Q: A tryptophan sits in a loop beside the helices of this site, on a GST N-terminal domain-containing protein from Oomycota. How does the binder meet it?

Target: MAAFSSIKLTYFNFGGRAELVRLALYIGGIPFEDKRLSREEFGALKSSFPLGQVPVLEVDGQVLTQTDAILRYVRRTSRWPLPN

Starting minibinder: SSEEVLDAFDSLLEAFDRFEASGDESDLIAWIKALAYAMGLGAKEMAELERAMKEGKGDLEELRRRYNFYKKFYDTLLKVKKEAVAELAAR

Modelled complex:
Amino acid sequence: MAAFSSIKLTYFNFGGRAELVRLALYIGGIPFEDKRLSREEFGALKSSFPLGQVPVLEVDGQVLTQTDAILRYVRRTSRWPLPN
Amino acid sequence: SSEEVLDAFDSLLEAFDRFEASGDESDLIAWIKALAYAMGLGAKEMAELERAMKEGKGDLEELRRRYNFYKKFYDTLLKVKKEAVAELAAR
Repeated sequence: MAAFSSIKLTYFNFGGRAELVRLALYIGGIPFEDKRLSREEFGALKSSFPLGQVPVLEVDGQVLTQTDAILRYVRRTSRWPLPN
Repeated sequence: SSEEVLDAFDSLLEAFDRFEASGDESDLIAWIKALAYAMGLGAKEMAELERAMKEGKGDLEELRRRYNFYKKFYDTLLKVKKEAVAELAAR
């Protein structure tokens, strides 16, 4: 297969914005590694994230941050199929 | 229809992007309205699928999977909308 990306989302296990991003990836047909953080885990790992923040989307080694930028990426790269 | 749901979802993401860029109350209200509209379409799809399942029309497991998708769609957007409404009320 020609087009293939390694995609990992790191975001909280809670909150509507986190679930919105996951829903968008799912609707967009984009398989991804779903790394979910508790508040405690985020606190322990905070300095390792770009800008000390989540969400972080890794696409073939490239890093996107900020929920709106991630959602724009998903909209741009997706076909919007609904799952069967 | 699934096309209407996809259009509504794309529209609510556009409204989110606009609100995140502006921070304006009018854009927050528009985002909330877009969320509500998409939720209504999801609820309509769930109602239609529930009817089909009760009438025994088609593949029951497929209908249930489609119903579960729209339920997750609706429940996710409800959580997002509640947070957006709380933000509006805090202004």

A: The binder's first helix lies against that tryptophan, target W80, and its third helix covers neighbouring surface. All structures and outcomes here are computed, not measured. Edited residues are the binder's, and the partners they touch are the target's.

Q: How does V80->A/E87->M fare? Binder V80 rests on G16, and E87 grazes R17.

A: It ranks far worse than the start, with no reliable binding mode predicted. Alanine may be too short to cover the glycine, or the lost charge near R17 may matter.

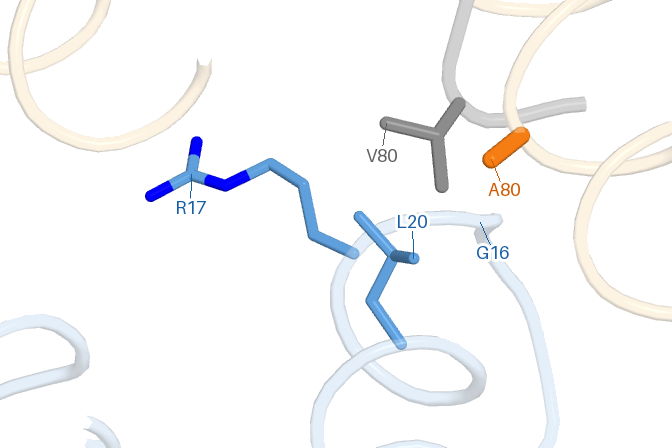
V80->A near target G16, R17 and L20, with the old side chain gray, the new one orange and target residues blue. Only one of the repeated predictions is pictured each time, with dashes for its possible hydrogen bonds; the description keeps to bonds found in a majority of the models.

Q: And L6->V/L77->M? L6 touches W80 and L82, and L77 touches L23.

A: Predicted binding is reduced. V6 keeps only W80, and M77 merely brushes L20 and L23. Looser packing at either position could be responsible.

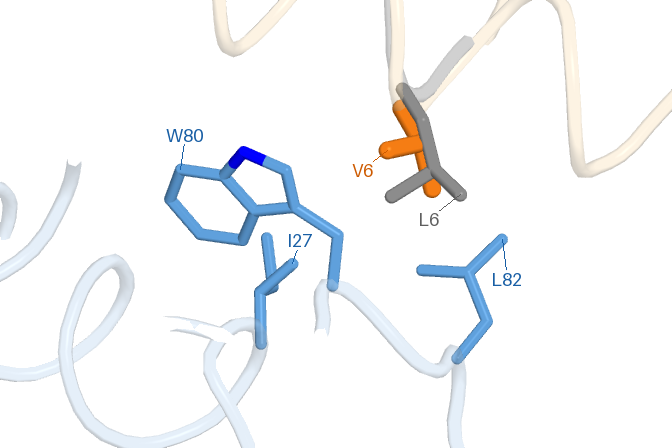
L6->V with target I27, W80 and L82.

Q: What about F9->V, where the ring lies against L20, L23, A24, I27 and W80?

A: Predicted affinity falls sharply, and no dependable placement emerges. Valine probably cannot span this broad hydrophobic patch.

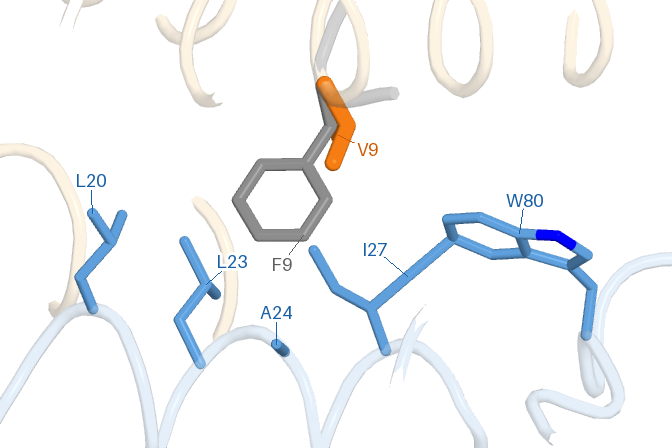
F9->V with target L20, L23, A24, I27 and W80.

Q: Take E20->M/R66->Q. E20 forms a salt bridge with R17 and touches D68, while R66 skims N84.

A: This candidate ranks better and becomes the best design so far, carrying both edits forward. M20 still lies against D68, and Q66 has no stable partner. Removing a negative charge beside D68 may outweigh the lost salt bridge, though the edits are not separated here.

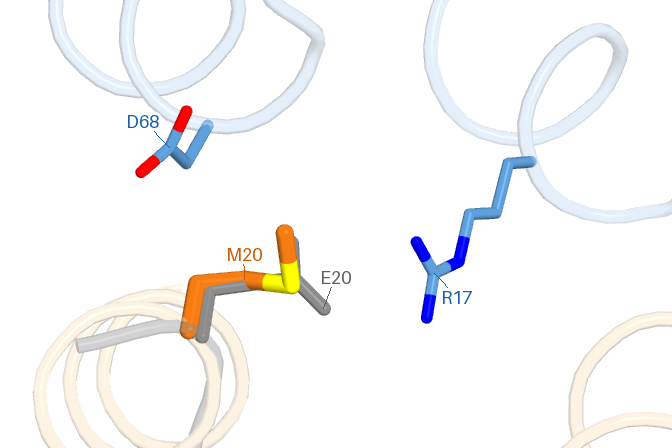
E20->M with target R17 and D68.

Q: On that design, L77 lightly touches L20 and L23, and K79 covers G15 and G16. What does L77->M/K79->Q do?

A: The modelled interface deteriorates badly. M77 makes the same light contacts, Q79 keeps only G16, and binder F16 loses R17. Thinner coverage of the glycines may contribute, but the methionine cannot be ruled out.

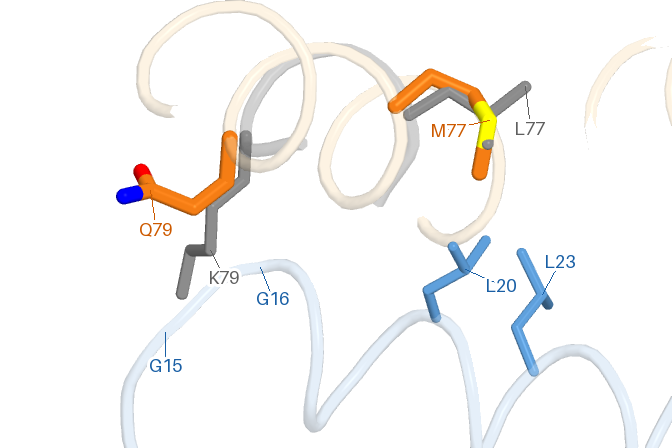
K79->Q and L77->M with target G15, G16, L20 and L23.

Q: L13 nestles among L20, L71, R75 and W80. What happens with L13->V?

A: Predicted binding is greatly reduced. V13 just reaches L71, and binder F16 loses D68. Leucine's extra length seems necessary to fill this hollow and seat the helix.

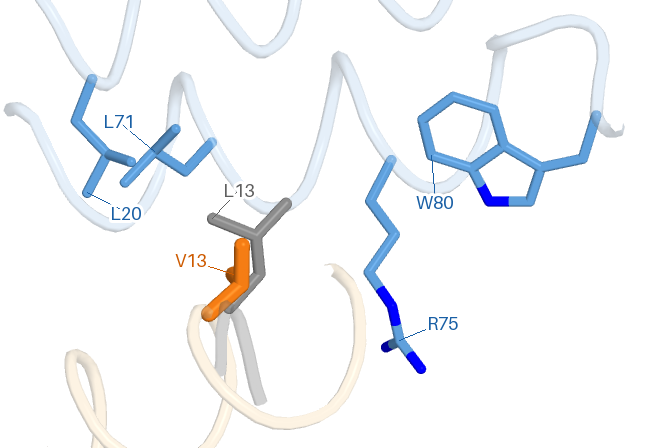
L13->V with target L20, L71, R75 and W80.

Q: And E3->F, where the glutamate only brushes L82?

A: Predicted binding is essentially unchanged, so the edit is not kept. F3 settles against P81, a contact that apparently adds little at the edge of the site.

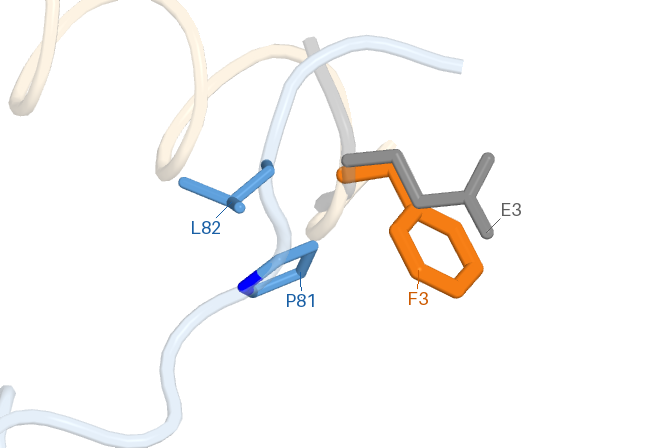
E3->F with target P81 and L82.

Q: How about S2->A/M20->E? S2 grazes P83, and M20 rests on D68.

A: It ranks worse. A2 sits against P83, and E20 regains the R17 salt bridge but puts like charges together at D68. That fits the idea of repulsion there, although the alanine may share the cost.

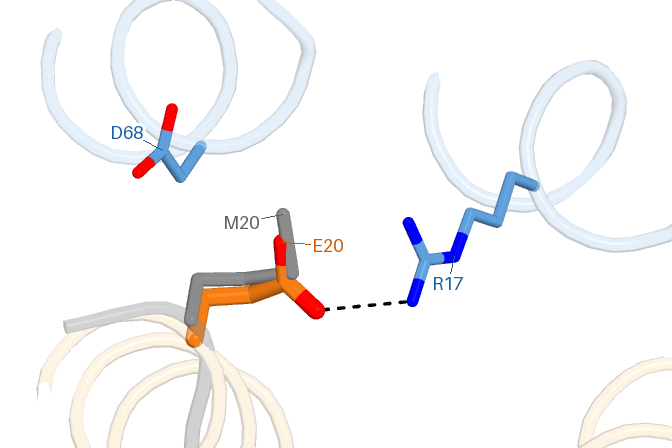
M20->E with target R17 and D68.

Q: Consider D17->E/F73->Y. Binder D17 forms a salt bridge with R72, close to D68, and F73 touches I27.

A: Predicted affinity falls steeply. E17 loses the salt bridge and only skims D68, R72 and R75, while Y73 stays on I27. The longer acid may be misaligned, or the added hydroxyl may suit a hydrophobic surface poorly.

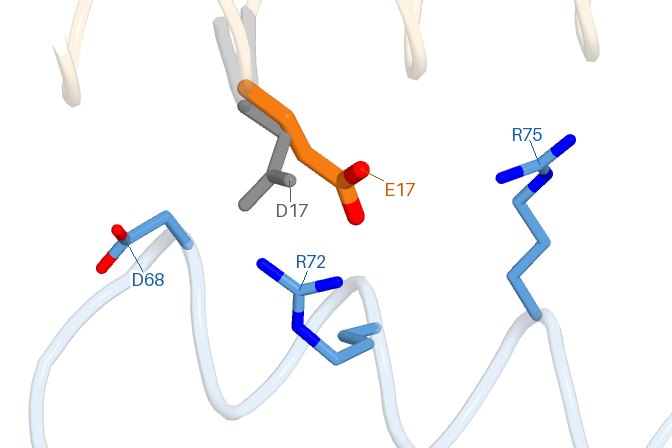
D17->E with target D68, R72 and R75.

Q: What of L6->E? The leucine now lies against W80 and P81.

A: The modelled interface improves, making this the best design so far. E6 still touches W80 and adds a salt bridge with R75, while binder S2 gains a hydrogen bond to W80. Binder F9 exchanges L20 and L23 for R75. Glutamate probably suits the spot because its carbon stem can meet the ring while its charge meets the arginine.

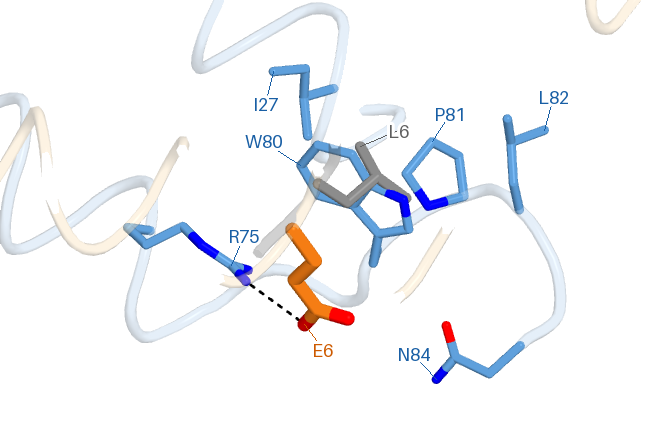
L6->E with target I27, R75, W80, P81, L82 and N84.

Q: With E6 in place, F9 touches A24, I27, R75 and W80. How does F9->E fare?

A: It ranks far worse, and the prediction finds no trustworthy arrangement. Despite the nearby arginine, this patch seems to need a large hydrophobic group, which neither glutamate nor valine supplies.

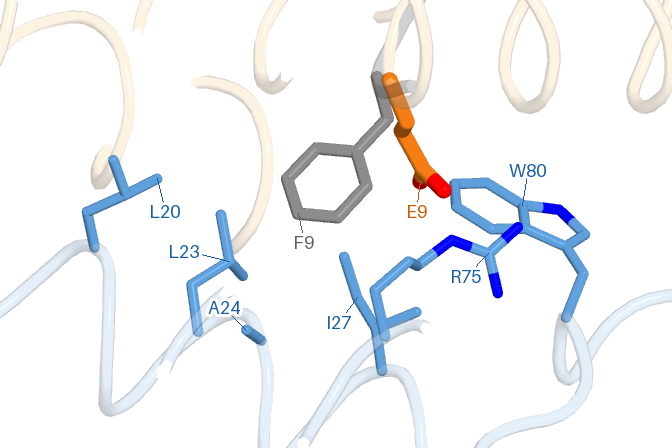
F9->E, laid onto the earlier design's pose, with target L20, L23, A24, I27, R75 and W80.

Q: And G42->A/F69->V? G42, in the second helix, has no lasting partner, while F69 spans Y26, I27, W80, P81 and L82.

A: Predicted binding is reduced. A42 stays clear of the target, and V69 retains only L82. Lost aromatic coverage is a likely cause, though A42 could affect the binder's fold.

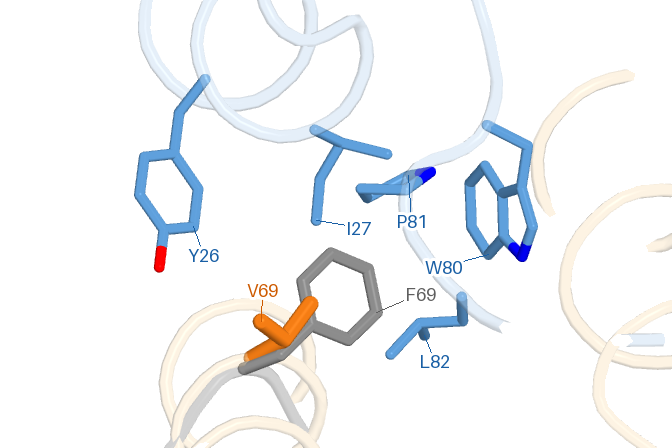
F69->V with target Y26, I27, W80, P81 and L82.

Q: What does S2->A do alone? The serine now hydrogen-bonds to W80 and to the backbone of L82 and P83.

A: Predicted affinity falls. A2 makes only glancing contact with W80, L82, P83 and N84. The hydroxyl probably helps fasten this loop to the start of the binder's helix.

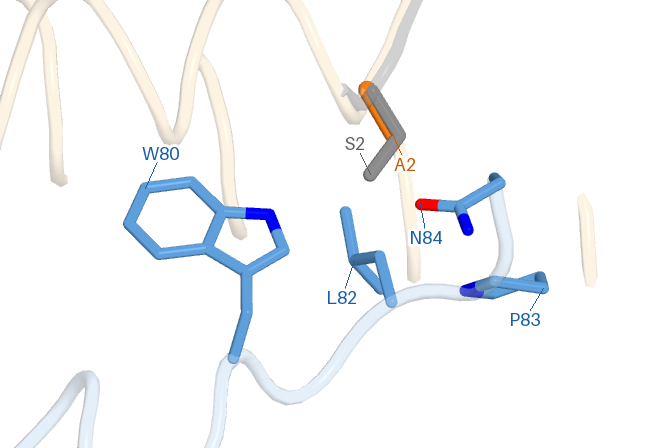
S2->A with target W80, L82, P83 and N84.

Q: Binder F16 lies across R17, T67, D68 and L71. What about F16->W?

A: The modelled interface deteriorates severely. W16 keeps R17 and T67 but loses D68 and L71, suggesting that the larger ring cannot settle into the same space.

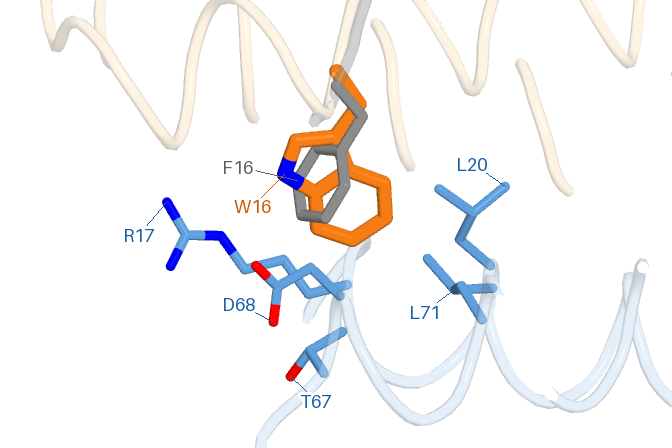
F16->W with target R17, L20, T67, D68 and L71.

Q: How does W31->M do? This tryptophan, in the binder's second helix, hardly reaches L20.

A: The candidate ranks far worse. M31 makes no consistent contact, and binder E6 and D10 both lose their salt bridges with R75. So slight a direct contact explains little; W31 may instead brace the binder's helices.

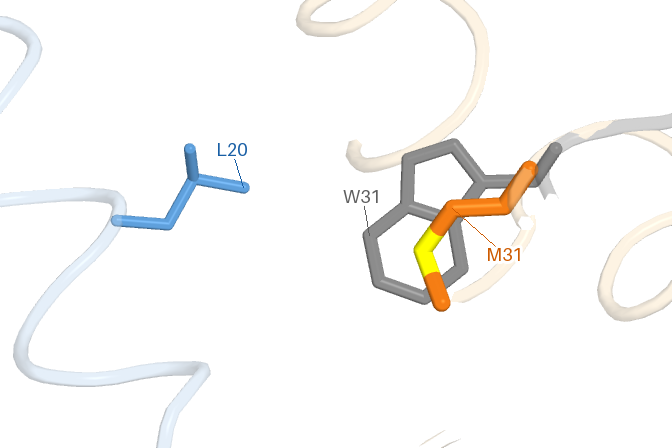
W31->M with target L20.

Q: Take Q66->E/F73->I. Q66 now touches L82, and F73 lies on I27 and W80.

A: Predicted binding is drastically reduced, with no credible docking. Either a charge beside L82 or the loss of the ring could account for it.

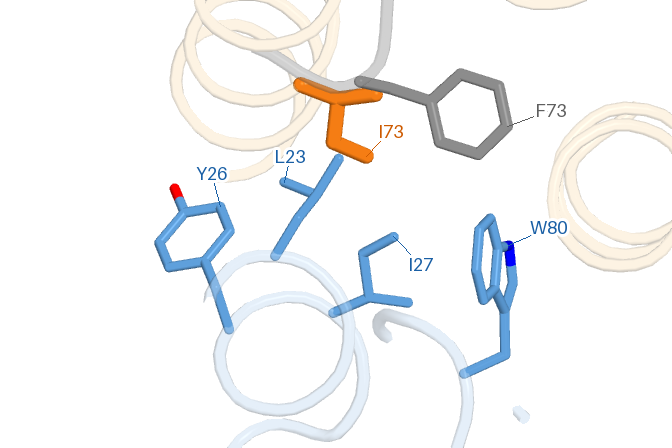
F73->I with target L23, Y26, I27 and W80.

Q: And F69->L, where the ring covers Y26, I27, W80, P81 and L82?

A: It ranks worse. L69 holds only Y26 and L82, binder F73 loses I27, and binder S2 loses its hydrogen bond to W80. Like valine, leucine appears too small to bridge the target's helix and loop.

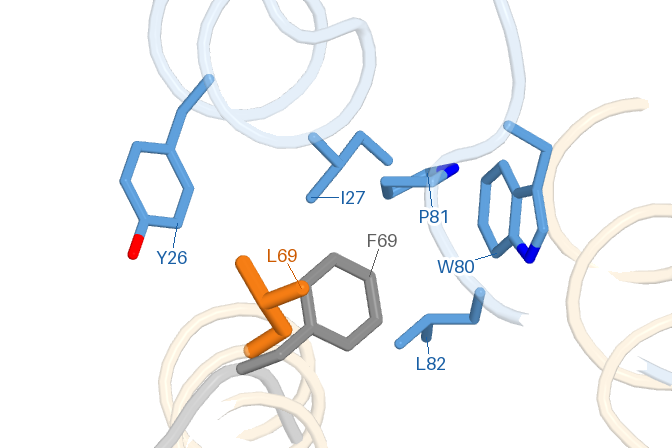
F69->L with target Y26, I27, W80, P81 and L82.

Q: Which design is best overall?

A: The one carrying L6->E/E20->M/R66->Q, which ranks better than the start and has a confidently predicted interface.

Final sequence: SSEEVEDAFDSLLEAFDRFMASGDESDLIAWIKALAYAMGLGAKEMAELERAMKEGKGDLEELRRQYNFYKKFYDTLLKVKKEAVAELAAR

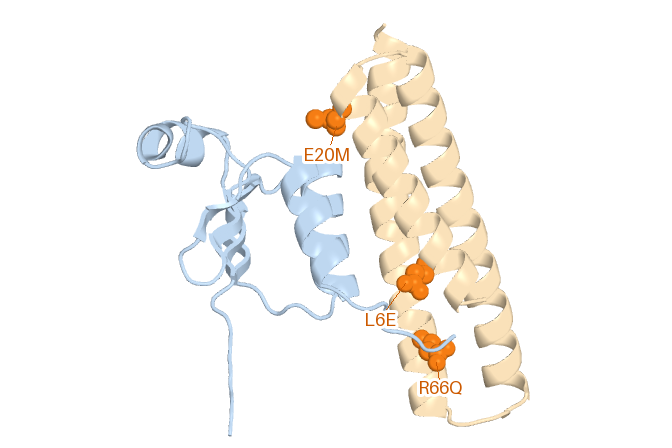
The whole final complex, with the target pale blue, the binder pale orange and side chains that differ from the start as orange spheres.

Q: What does this target want from a binder?

A: The predictions favor a closely fitted hydrophobic centre. Binder F9 and F69 flank target I27 and W80, binder L13 reaches target L20 and L71, and binder F16 lies by target T67 and D68. Behind them, binder W31 seems to provide support. Binder F73 and V80 also look worth keeping, though they change only in paired edits.

Around that centre, the predictions favor well-placed polar groups: binder E6 and D10 facing target R75, binder D17 facing target R72, and the hydroxyl of binder S2 at the target's W80 loop. Neutral methionine at binder position 20 appears preferable to an acid beside target D68, again on paired evidence. They disfavor smaller side chains at binder positions 9, 13, 31 and 69, an acid at 9, and a bulkier ring at 16.